User: How can a small helical binder grip a surface where nonpolar side chains lie among charged ones, covering the former without stripping water from the latter and leaving them unpaired? The target is a DUF1844 domain-containing protein from Actinomycetota.

Target: MEPDEVRNGEAERAKLTAELLSELERELKQTPVAEHVRRMLASLSTLAVQRLGMGEADKELRDLGQAHLAIECFRVLSEALVAAGIDEEADAYREVLSQMQLAFVAELNRPDVSSEAVGQDTPESNSREQNASETEGGEAQP

Starting minibinder: MKKEIIKYLIREVDRQASAVKKMAKMFSPSGSNSPAVKRVLKQMEKHFREQKKVLKKILKILS

This is the structural model for those sequences.
């Protein structure tokens, strides 16, 4: 390998690295918090769908407790955008939320689902207040 | 070792993009989602596409 070919390869990598770093830094400085939240909503929705385990590829990922958590996080974050006055997409996020909640209930009622997947929301390792119990909103004692 | 980590991350982003497509079918099997839902799903696909582009640039730099 001639030195010029090695030096050209290093120079090309250095140029590509500099261009990528400049692009990422510009994005960091220019991206509003709301856009970061929208990206979190995208991730939470895809996690919810994966944990619903509805397709053959996702059957081993099925965990309705985790799907429920992702759906609840999606709801809270989307409501935070509305509360902040960023509501131009509010109807869309509400509709997406509704569809995920319907899918969750449908999967919860499917005969092949382990009956304890969501019903173990109380005595599990979680001693916090976020169990889907009908007890009362004030049952959490910090 | 670095290349294998980047390839793993690309596979994870592809799984997330696939989940968006599954979500679109789940919401409307006939493909007639509301315009608002279509817009949000398109935004989600764009986010994962952009993540994948960055990862591919990193993989090319490591080549």
């Amino acid at each position: 390998m001639e030195p010029d070919e090695v030096r050209n390869g290093e120079a090309e990598r250095a140029k590509l690295t500099a261009e990528l770093l400049s692009e990422l830094e510009r994005e960091l400085k220019q991206t509003p918090v709301a856009e970061h939240v929208r990206r979190m909503l995208a991730s939470l929705s895809t996690l919810a769908v994966q944990r619903l385990g509805m397709g053959e590829a996702d059957k081993e990922l099925r965990d309705l407790g985790q799907a429920h958590l992702a759906i609840e996080c999606f709801r809270v974050l989307s409501e935070a955008l509305v509360a902040a006055g960023i509501d131009e997409e509010a109807d869309a996020y509400r509709e997406v939320l509704s569809q995920m909640q319907l899918a969750f209930v449908a999967e919860l009622n499917r005969p092949d689902v382990s009956s304890e997947a969501v019903g173990q929301d109380t005595p599990e390792s979680n001693s916090r207040e976020q169990n889907a119990s009908e007890t009362e909103g004030g049952e959490a004692q910090p | 070792m670095k290349k294998e980590i980047i390839k793993y991350l690309i596979r994870e982003v592809d799984r997330q993009a696939s989940a968006v497509k599954k979500m679109a079918k789940m919401f409307s099997p006939s493909g007639s989602n509301s315009p608002a839902v279509k817009r949000v799903l398109k935004q989600m696909e764009k986010h994962f596409r952009e993540q994948k582009k960055v990862l591919k640039k990193i993989l090319k730099i490591l080549s």

Reply: The binder starts with two helices laid across a mostly helical site. All structures and binding changes here are computed predictions, with nothing measured at the bench. Each round makes substitutions in the working design, the best binder so far.

User: What comes of changing lysine 22 to isoleucine and serine 30 to alanine?

Reply: The variant is predicted to bind more tightly and becomes the working design. In the first helix, Lys22 forms a salt bridge with target Asp58, whereas Ile22 rests against target Val49 and Met54. Covering that nonpolar patch may be worth more than an exposed ion pair. Position 30 has no steady contact either way, though alanine could help stabilize the helix.

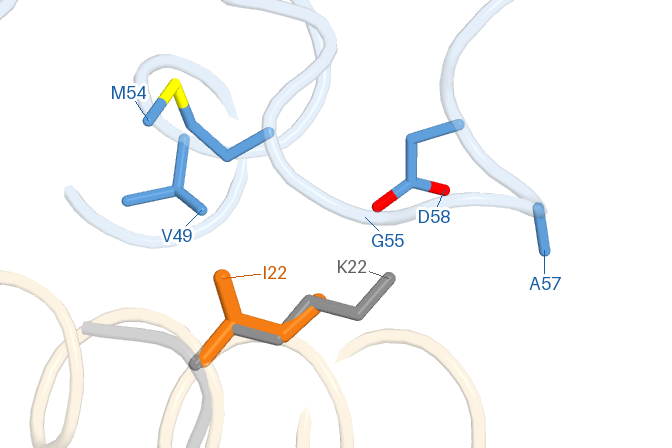
Lysine 22 to isoleucine, with the old side chain gray, the new one orange, and target residues including Val49, Met54 and Asp58 blue. These views use one predicted model apiece and draw its polar contacts as dashes; a bond that most other predictions lack is treated as absent in the text.

User: And methionine 23 to lysine, methionine 26 to aspartate and serine 34 to asparagine?

Reply: This is predicted to bind far more weakly and cannot be placed reliably. In the working design, Met23 meets target Ser45 and Val49, Met26 meets target Met54, and the loop's Ser34 hydrogen-bonds to target Glu95. Putting charges against largely nonpolar surface is a plausible cause.

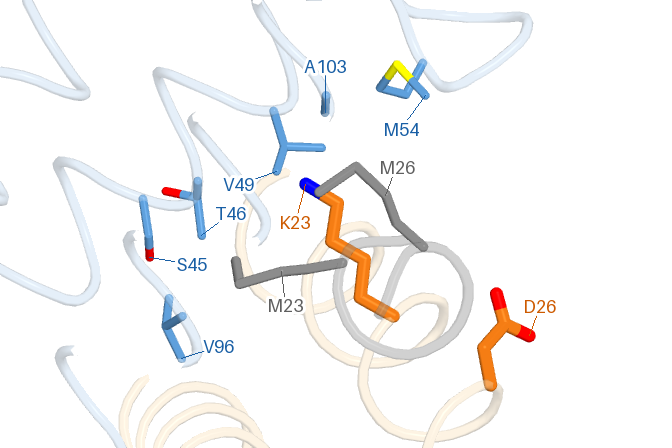
Methionine 23 to lysine and methionine 26 to aspartate, overlaid on the earlier pose near target Ser45, Val49 and Met54.

User: What about methionine 44 to phenylalanine, lysine 53 to arginine and valine 54 to leucine?

Reply: With these second-helix substitutions, the design is predicted to bind more tightly, so all carry forward. Met44 contacts target Ala42, while Phe44 also reaches target Leu41 and Phe74, suggesting that the ring fills a hydrophobic recess. Arg53 gains a salt bridge to target Glu23, and position 54 still only grazes the surface. Their separate contributions are unknown.

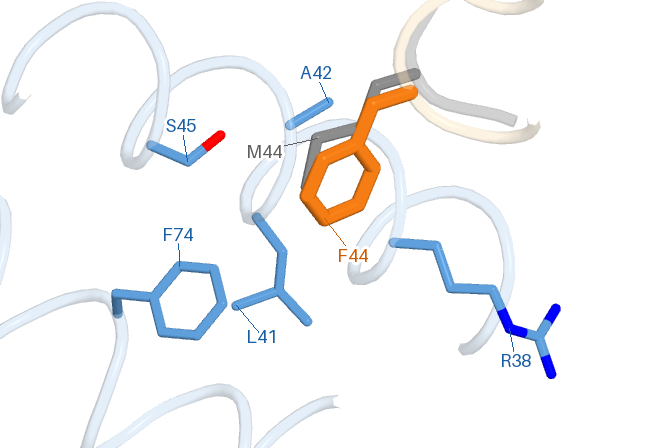
Methionine 44 to phenylalanine beside target Leu41, Ala42 and Phe74.

User: How do phenylalanine 27 to methionine and serine 32 to lysine fare?

Reply: The binder is predicted to bind more tightly, and both are kept. Met27 retains the ring's contacts with target Val96 and Gln99 and adds Glu95. Binder Ser28 gains hydrogen bonds to that glutamate, and Met23 reaches target Val96, so a flexible side chain may let the first helix settle closer. Loop position 32 has no steady partner before or after.

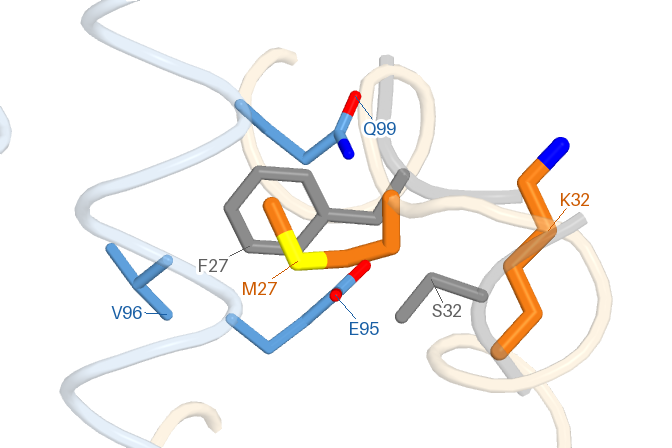
Phenylalanine 27 to methionine and serine 32 to lysine, with target Glu95, Val96 and Gln99.

User: Take arginine 15 to glutamine, serine 28 to leucine, phenylalanine 44 to serine and histidine 47 to lysine.

Reply: That combination is predicted to bind far more weakly. Ser44 loses the ring's packing, Leu28 loses the bonds to target Glu95, and Gln15 gives up faint contacts. The binder shifts, with Lys47 leaving target Arg39 and Ala42 for Thr31, and Ile22 coming off its patch. Several supports seem to go at once.

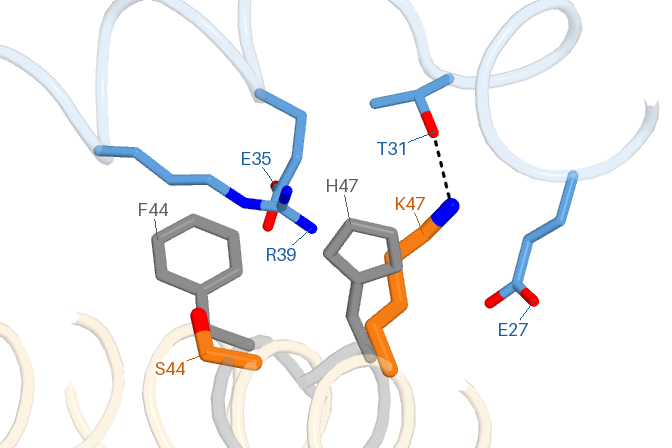
Histidine 47 to lysine and phenylalanine 44 to serine near target Thr31 and Glu35, with the old binder overlaid on the new pose.

User: What of glutamine 16 to phenylalanine, alanine 36 to methionine and arginine 53 to histidine?

Reply: It is predicted to bind more weakly. Light contacts become fuller ones, Phe16 against target Thr46, Leu47 and Gln50, and Met36 against target Glu88 and Glu89, while His53 loses the salt bridge. Covering carboxylates with a nonpolar chain may be costly, but no substitution is isolated.

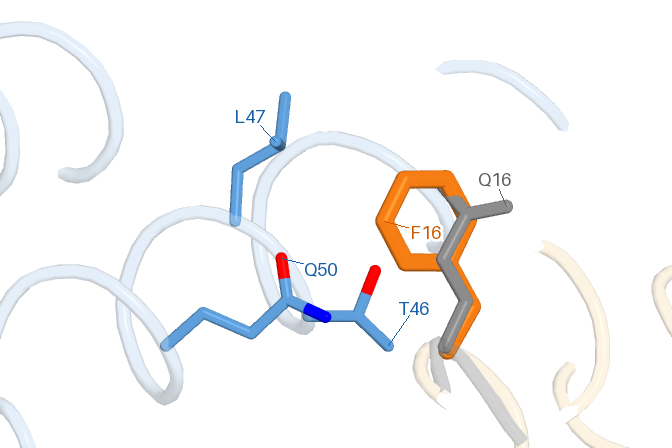
Glutamine 16 to phenylalanine beside target Thr46, Leu47 and Gln50.

User: And arginine 15 to phenylalanine with serine 28 to histidine?

Reply: This variant is predicted to bind much more weakly. Arg15 only brushes target Gln50 and Asp58, whereas Phe15 lies against both, plus Ala57 and Leu61. However, His28 loses the hydrogen bonds to target Glu95, and Met23 leaves target Val96. The added packing apparently cannot compensate.

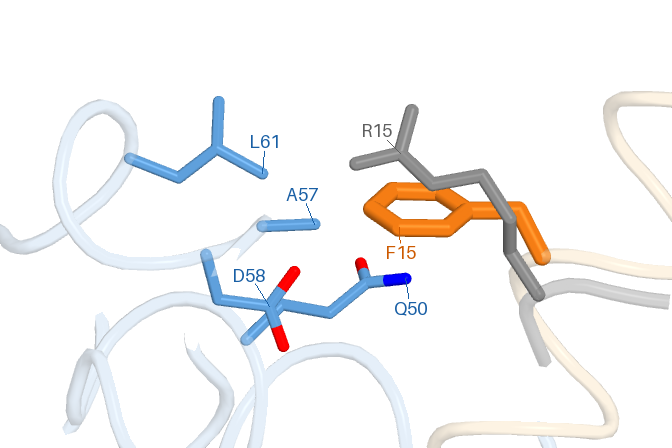
Arginine 15 to phenylalanine among target Gln50, Ala57, Asp58 and Leu61.

User: What happens with glutamine 16 to proline and histidine 47 to proline?

Reply: The result is predicted to bind far more weakly. Contacts do not explain it, since Pro16 meets target Thr46 and Pro47 keeps target Arg39 and Ala42. Proline lacks the backbone hydrogen-bond donor that a helix uses, so both helices probably suffer.

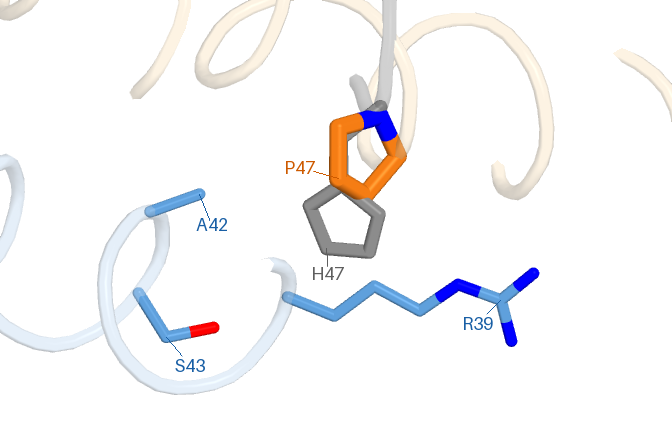
Histidine 47 to proline beside target Arg39, Ala42 and Ser43.

User: How about serine 28 to lysine and phenylalanine 44 to methionine?

Reply: Together they give a design predicted to bind more weakly. Met44 keeps target Ala42 but loses Leu41 and Phe74, and Lys28 drops the bonds to target Glu95. Either loss could outweigh the new contacts of binder Lys32 with target Glu95 and Gln99.

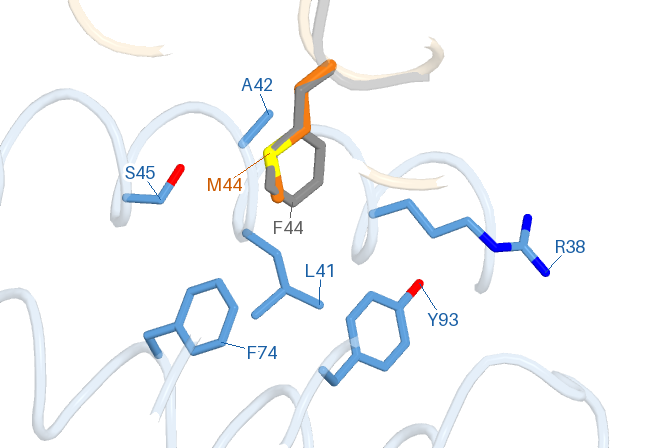
Phenylalanine 44 to methionine near target Leu41, Ala42 and Phe74.

User: And glutamine 16 to asparagine, arginine 39 to tyrosine and phenylalanine 44 to alanine?

Reply: This round's design is predicted to bind far more weakly. Asn16 gains hydrogen bonds to target Thr46 and Gln50, but Tyr39 replaces a salt bridge to target Glu89 with simple packing. Ala44 scarcely reaches target Ala42, probably leaving the ring's space empty.

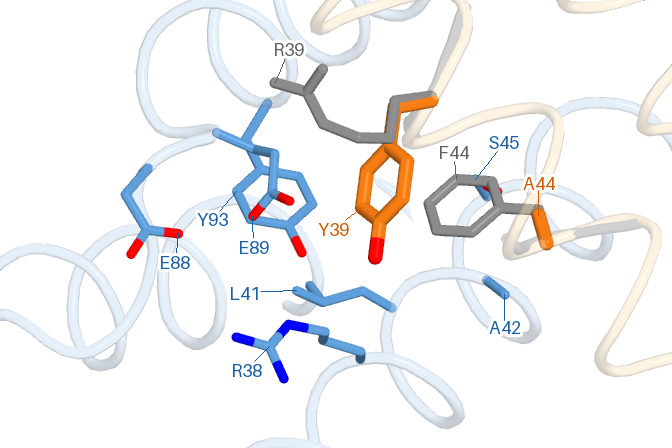
Phenylalanine 44 to alanine and arginine 39 to tyrosine, with target Leu41, Ala42 and Glu89.

User: What follows from leucine 54 to lysine and lysine 60 to glycine?

Reply: Predicted binding is about the same, and the working design stands. Lys54 keeps leucine's contact with target Leu24 and adds a salt bridge to Glu27, while Gly60 loses target Leu16 and Ile61 loses target Leu20. These effects may cancel, or each may matter little.

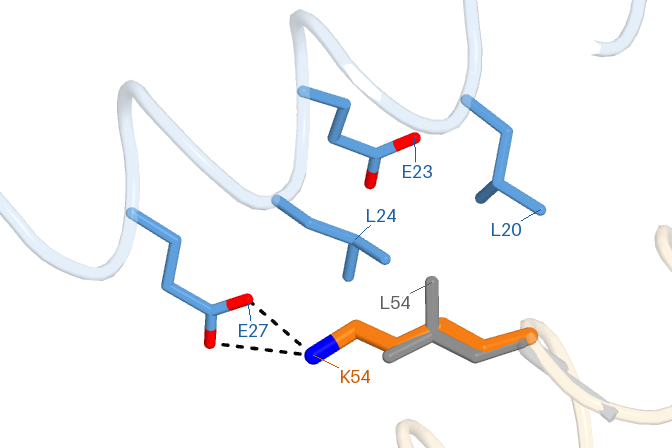
Leucine 54 to lysine beside target Leu24 and Glu27.

User: Consider methionine 27 to leucine, phenylalanine 44 to methionine and histidine 47 to asparagine.

Reply: That binder is predicted to bind much more weakly. Leu27 keeps only target Gln99, Met44 only target Ala42, and Asn47 only target Arg39. Each substitution looks mild, but packing thins along both helices, suggesting that shape matters as well as hydrophobicity.

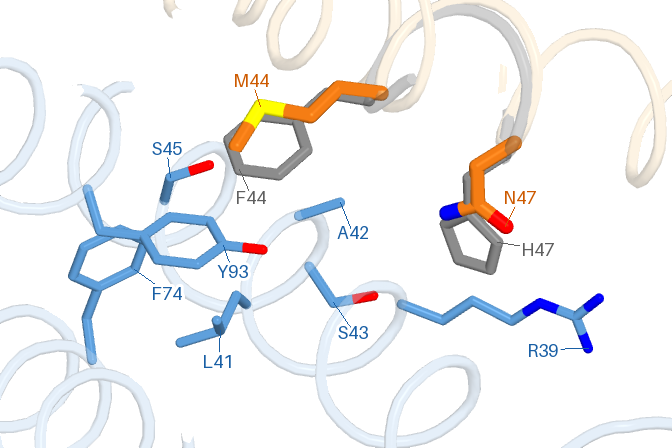
Phenylalanine 44 to methionine and histidine 47 to asparagine near target Arg39, Ala42 and Phe74.

User: What about valine 20 to asparagine, phenylalanine 44 to aspartate, histidine 47 to lysine and phenylalanine 48 to threonine?

Reply: The variant is predicted to bind more weakly. Both phenyl rings disappear from around target Ala42, and the binder repositions. Asp44 pairs with target Arg39, and Lys47 with target Glu27 and Glu35, while Asn20 and Thr48 make only glancing contact. The new salt bridges seem an incomplete replacement for nonpolar packing.

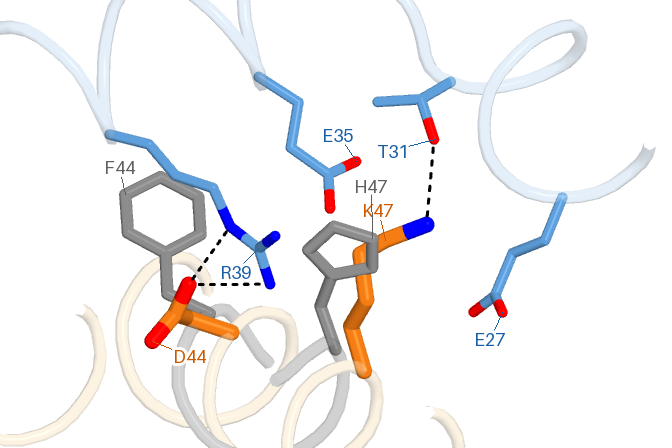
Histidine 47 to lysine and phenylalanine 44 to aspartate near target Glu27, Glu35 and Arg39, with the old binder overlaid on the new pose.

User: And arginine 15 to methionine with serine 28 to proline?

Reply: It is predicted to bind far more weakly. Met15, like the arginine, only skims the target. Pro28 meets target Gln99 but loses the bonds to Glu95, and Met23 again leaves target Val96. Proline may distort this end of the first helix, though removing Arg15 could also matter.

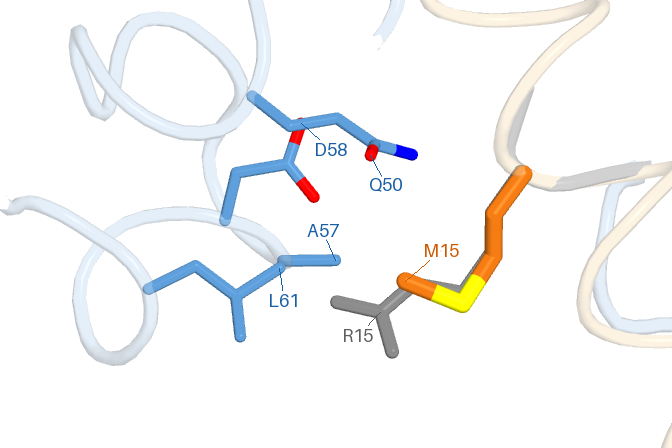
Arginine 15 to methionine near target Gln50, Asp58 and Leu61.

User: How do alanine 36 to valine and arginine 53 to lysine compare?

Reply: They leave predicted binding essentially unchanged and are not kept. Val36 sits more fully against target Ala92, while Lys53 loses the bridge to target Glu23. Binder Arg39 also parts from target Glu89, and Phe44 from target Phe74, so none of these individual contacts appears indispensable.

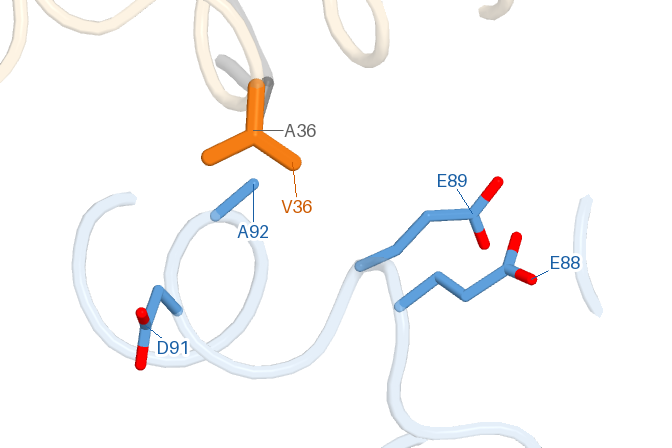
Alanine 36 to valine beside target Glu89 and Ala92.

User: Take methionine 23 to arginine, methionine 26 to glutamate, valine 40 to isoleucine and phenylalanine 48 to tyrosine.

Reply: This design is predicted to bind far more weakly, with no dependable placement. Met23 ordinarily nestles among target Ser45, Val49, Val96 and Met100, with Met26 at the rim, so burying charge is again a likely problem. Extra bulk could also disturb the fit of Val40 against target Tyr93, or Phe48 against target Ala42 and Thr46.

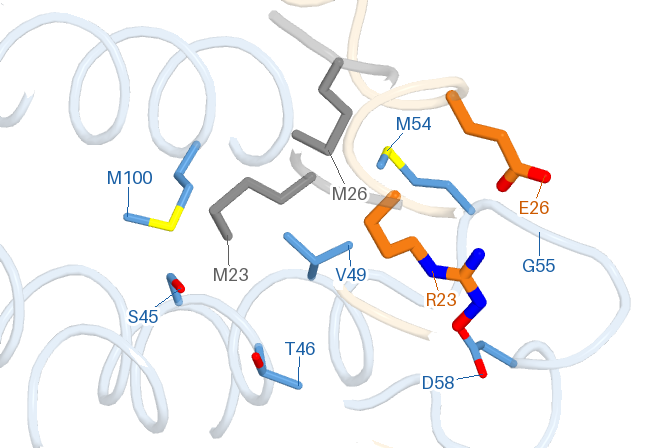
Methionine 23 to arginine and methionine 26 to glutamate, with target Val49, Met54 and Met100.

User: What of leucine 41 to valine and arginine 53 to serine?

Reply: The binder is predicted to bind about as tightly as before, and neither carries forward. Val41 loses a marginal contact with target Val96, and Ser53 loses the bridge to target Glu23. That ion pair again looks optional, perhaps because water competes for both charges.

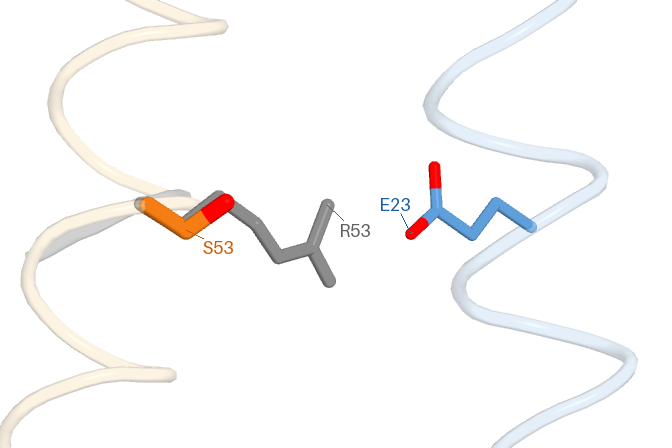
Arginine 53 to serine opposite target Glu23.

User: And methionine 23 to leucine, proline 29 to asparagine, alanine 36 to glycine and glutamate 45 to aspartate?

Reply: This set is predicted to bind more tightly and becomes the working design. Leu23 keeps only target Val96 among methionine's partners, Gly36 grazes the surface, and positions 29 and 45 still have no steady partner. Binder Gln16, Ala30 and Lys32 gain packing against target Thr46, Gln99 and Glu95 respectively, while Ser28 loses its hydrogen bonds. The contacts offer no clear explanation, although removing proline may relax the end of the first helix.

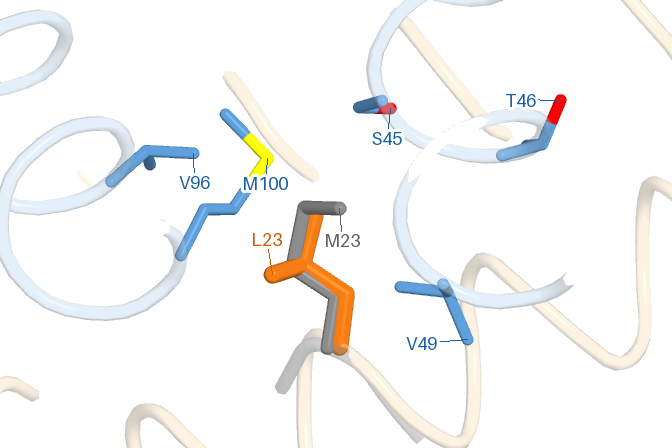
Methionine 23 to leucine among target Ser45, Val49, Val96 and Met100.

User: What about alanine 19 to histidine and phenylalanine 48 to asparagine?

Reply: With these, the design is predicted to bind more weakly. His19 keeps alanine's contacts with target Thr46 and Val49, adds Gln50 and hydrogen-bonds to Asp58. Asn48, however, loses target Ala42 and Thr46, and binder His47 also leaves that alanine. Losing the ring may outweigh the new bond, or His19 may crowd the interface.

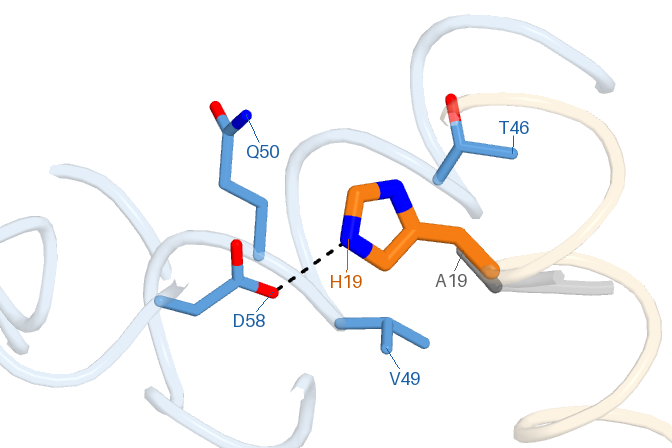
Alanine 19 to histidine beside target Thr46, Val49, Gln50 and Asp58.

User: Which design is best overall?

Reply: The one from the round that introduces Leu23, predicted to bind far more tightly than the starting binder and modelled with a confident interface. It carries Ile22, Leu23, Met27, Asn29, Ala30, Lys32, Gly36, Phe44, Asp45, Arg53 and Leu54.

Final design: MKKEIIKYLIREVDRQASAVKILAKMMSNAGKNSPGVKRVLKQFDKHFREQKRLLKKILKILS

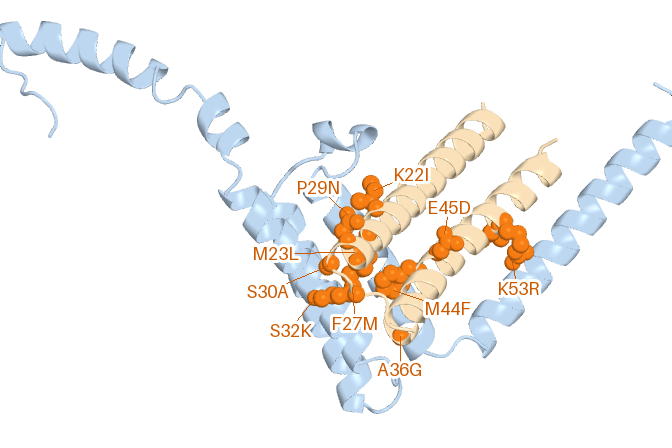
The whole final complex, with the target pale blue, the binder pale orange, and side chains that differ from the start as orange spheres.

User: So what does this target want from a binder?

Reply: The predictions favor nonpolar packing from both helices. On the second, they favor aromatic rings: Phe44 against target Leu41, Ala42, Ser45 and Phe74, flanked by His47 against target Arg39 and Phe48 against target Thr46. Every variant replacing one of these rings fares worse, though always alongside other substitutions. Val40 extends the packing to target Ala92 and Tyr93, and Ile61 to target Leu16 and Leu20.

On the first helix, they favor nonaromatic, nonpolar side chains: small Ala19 and branched Ile22 around target Val49, with Leu23 and Met27 around target Val96. Serine is the safest choice at binder position 28, perhaps for its size, since the best design does without its hydrogen bonds to the target.

Charges suit the margins, where binder Arg15, Arg39 and Arg53 pair with target Asp58, Glu89 and Glu23 respectively, although the last pairing seems to add little. The predictions disfavor charging binder positions 23 and 26 together, introducing proline into the helices, and trading the central rings for small or polar side chains, even when new hydrogen bonds or salt bridges appear.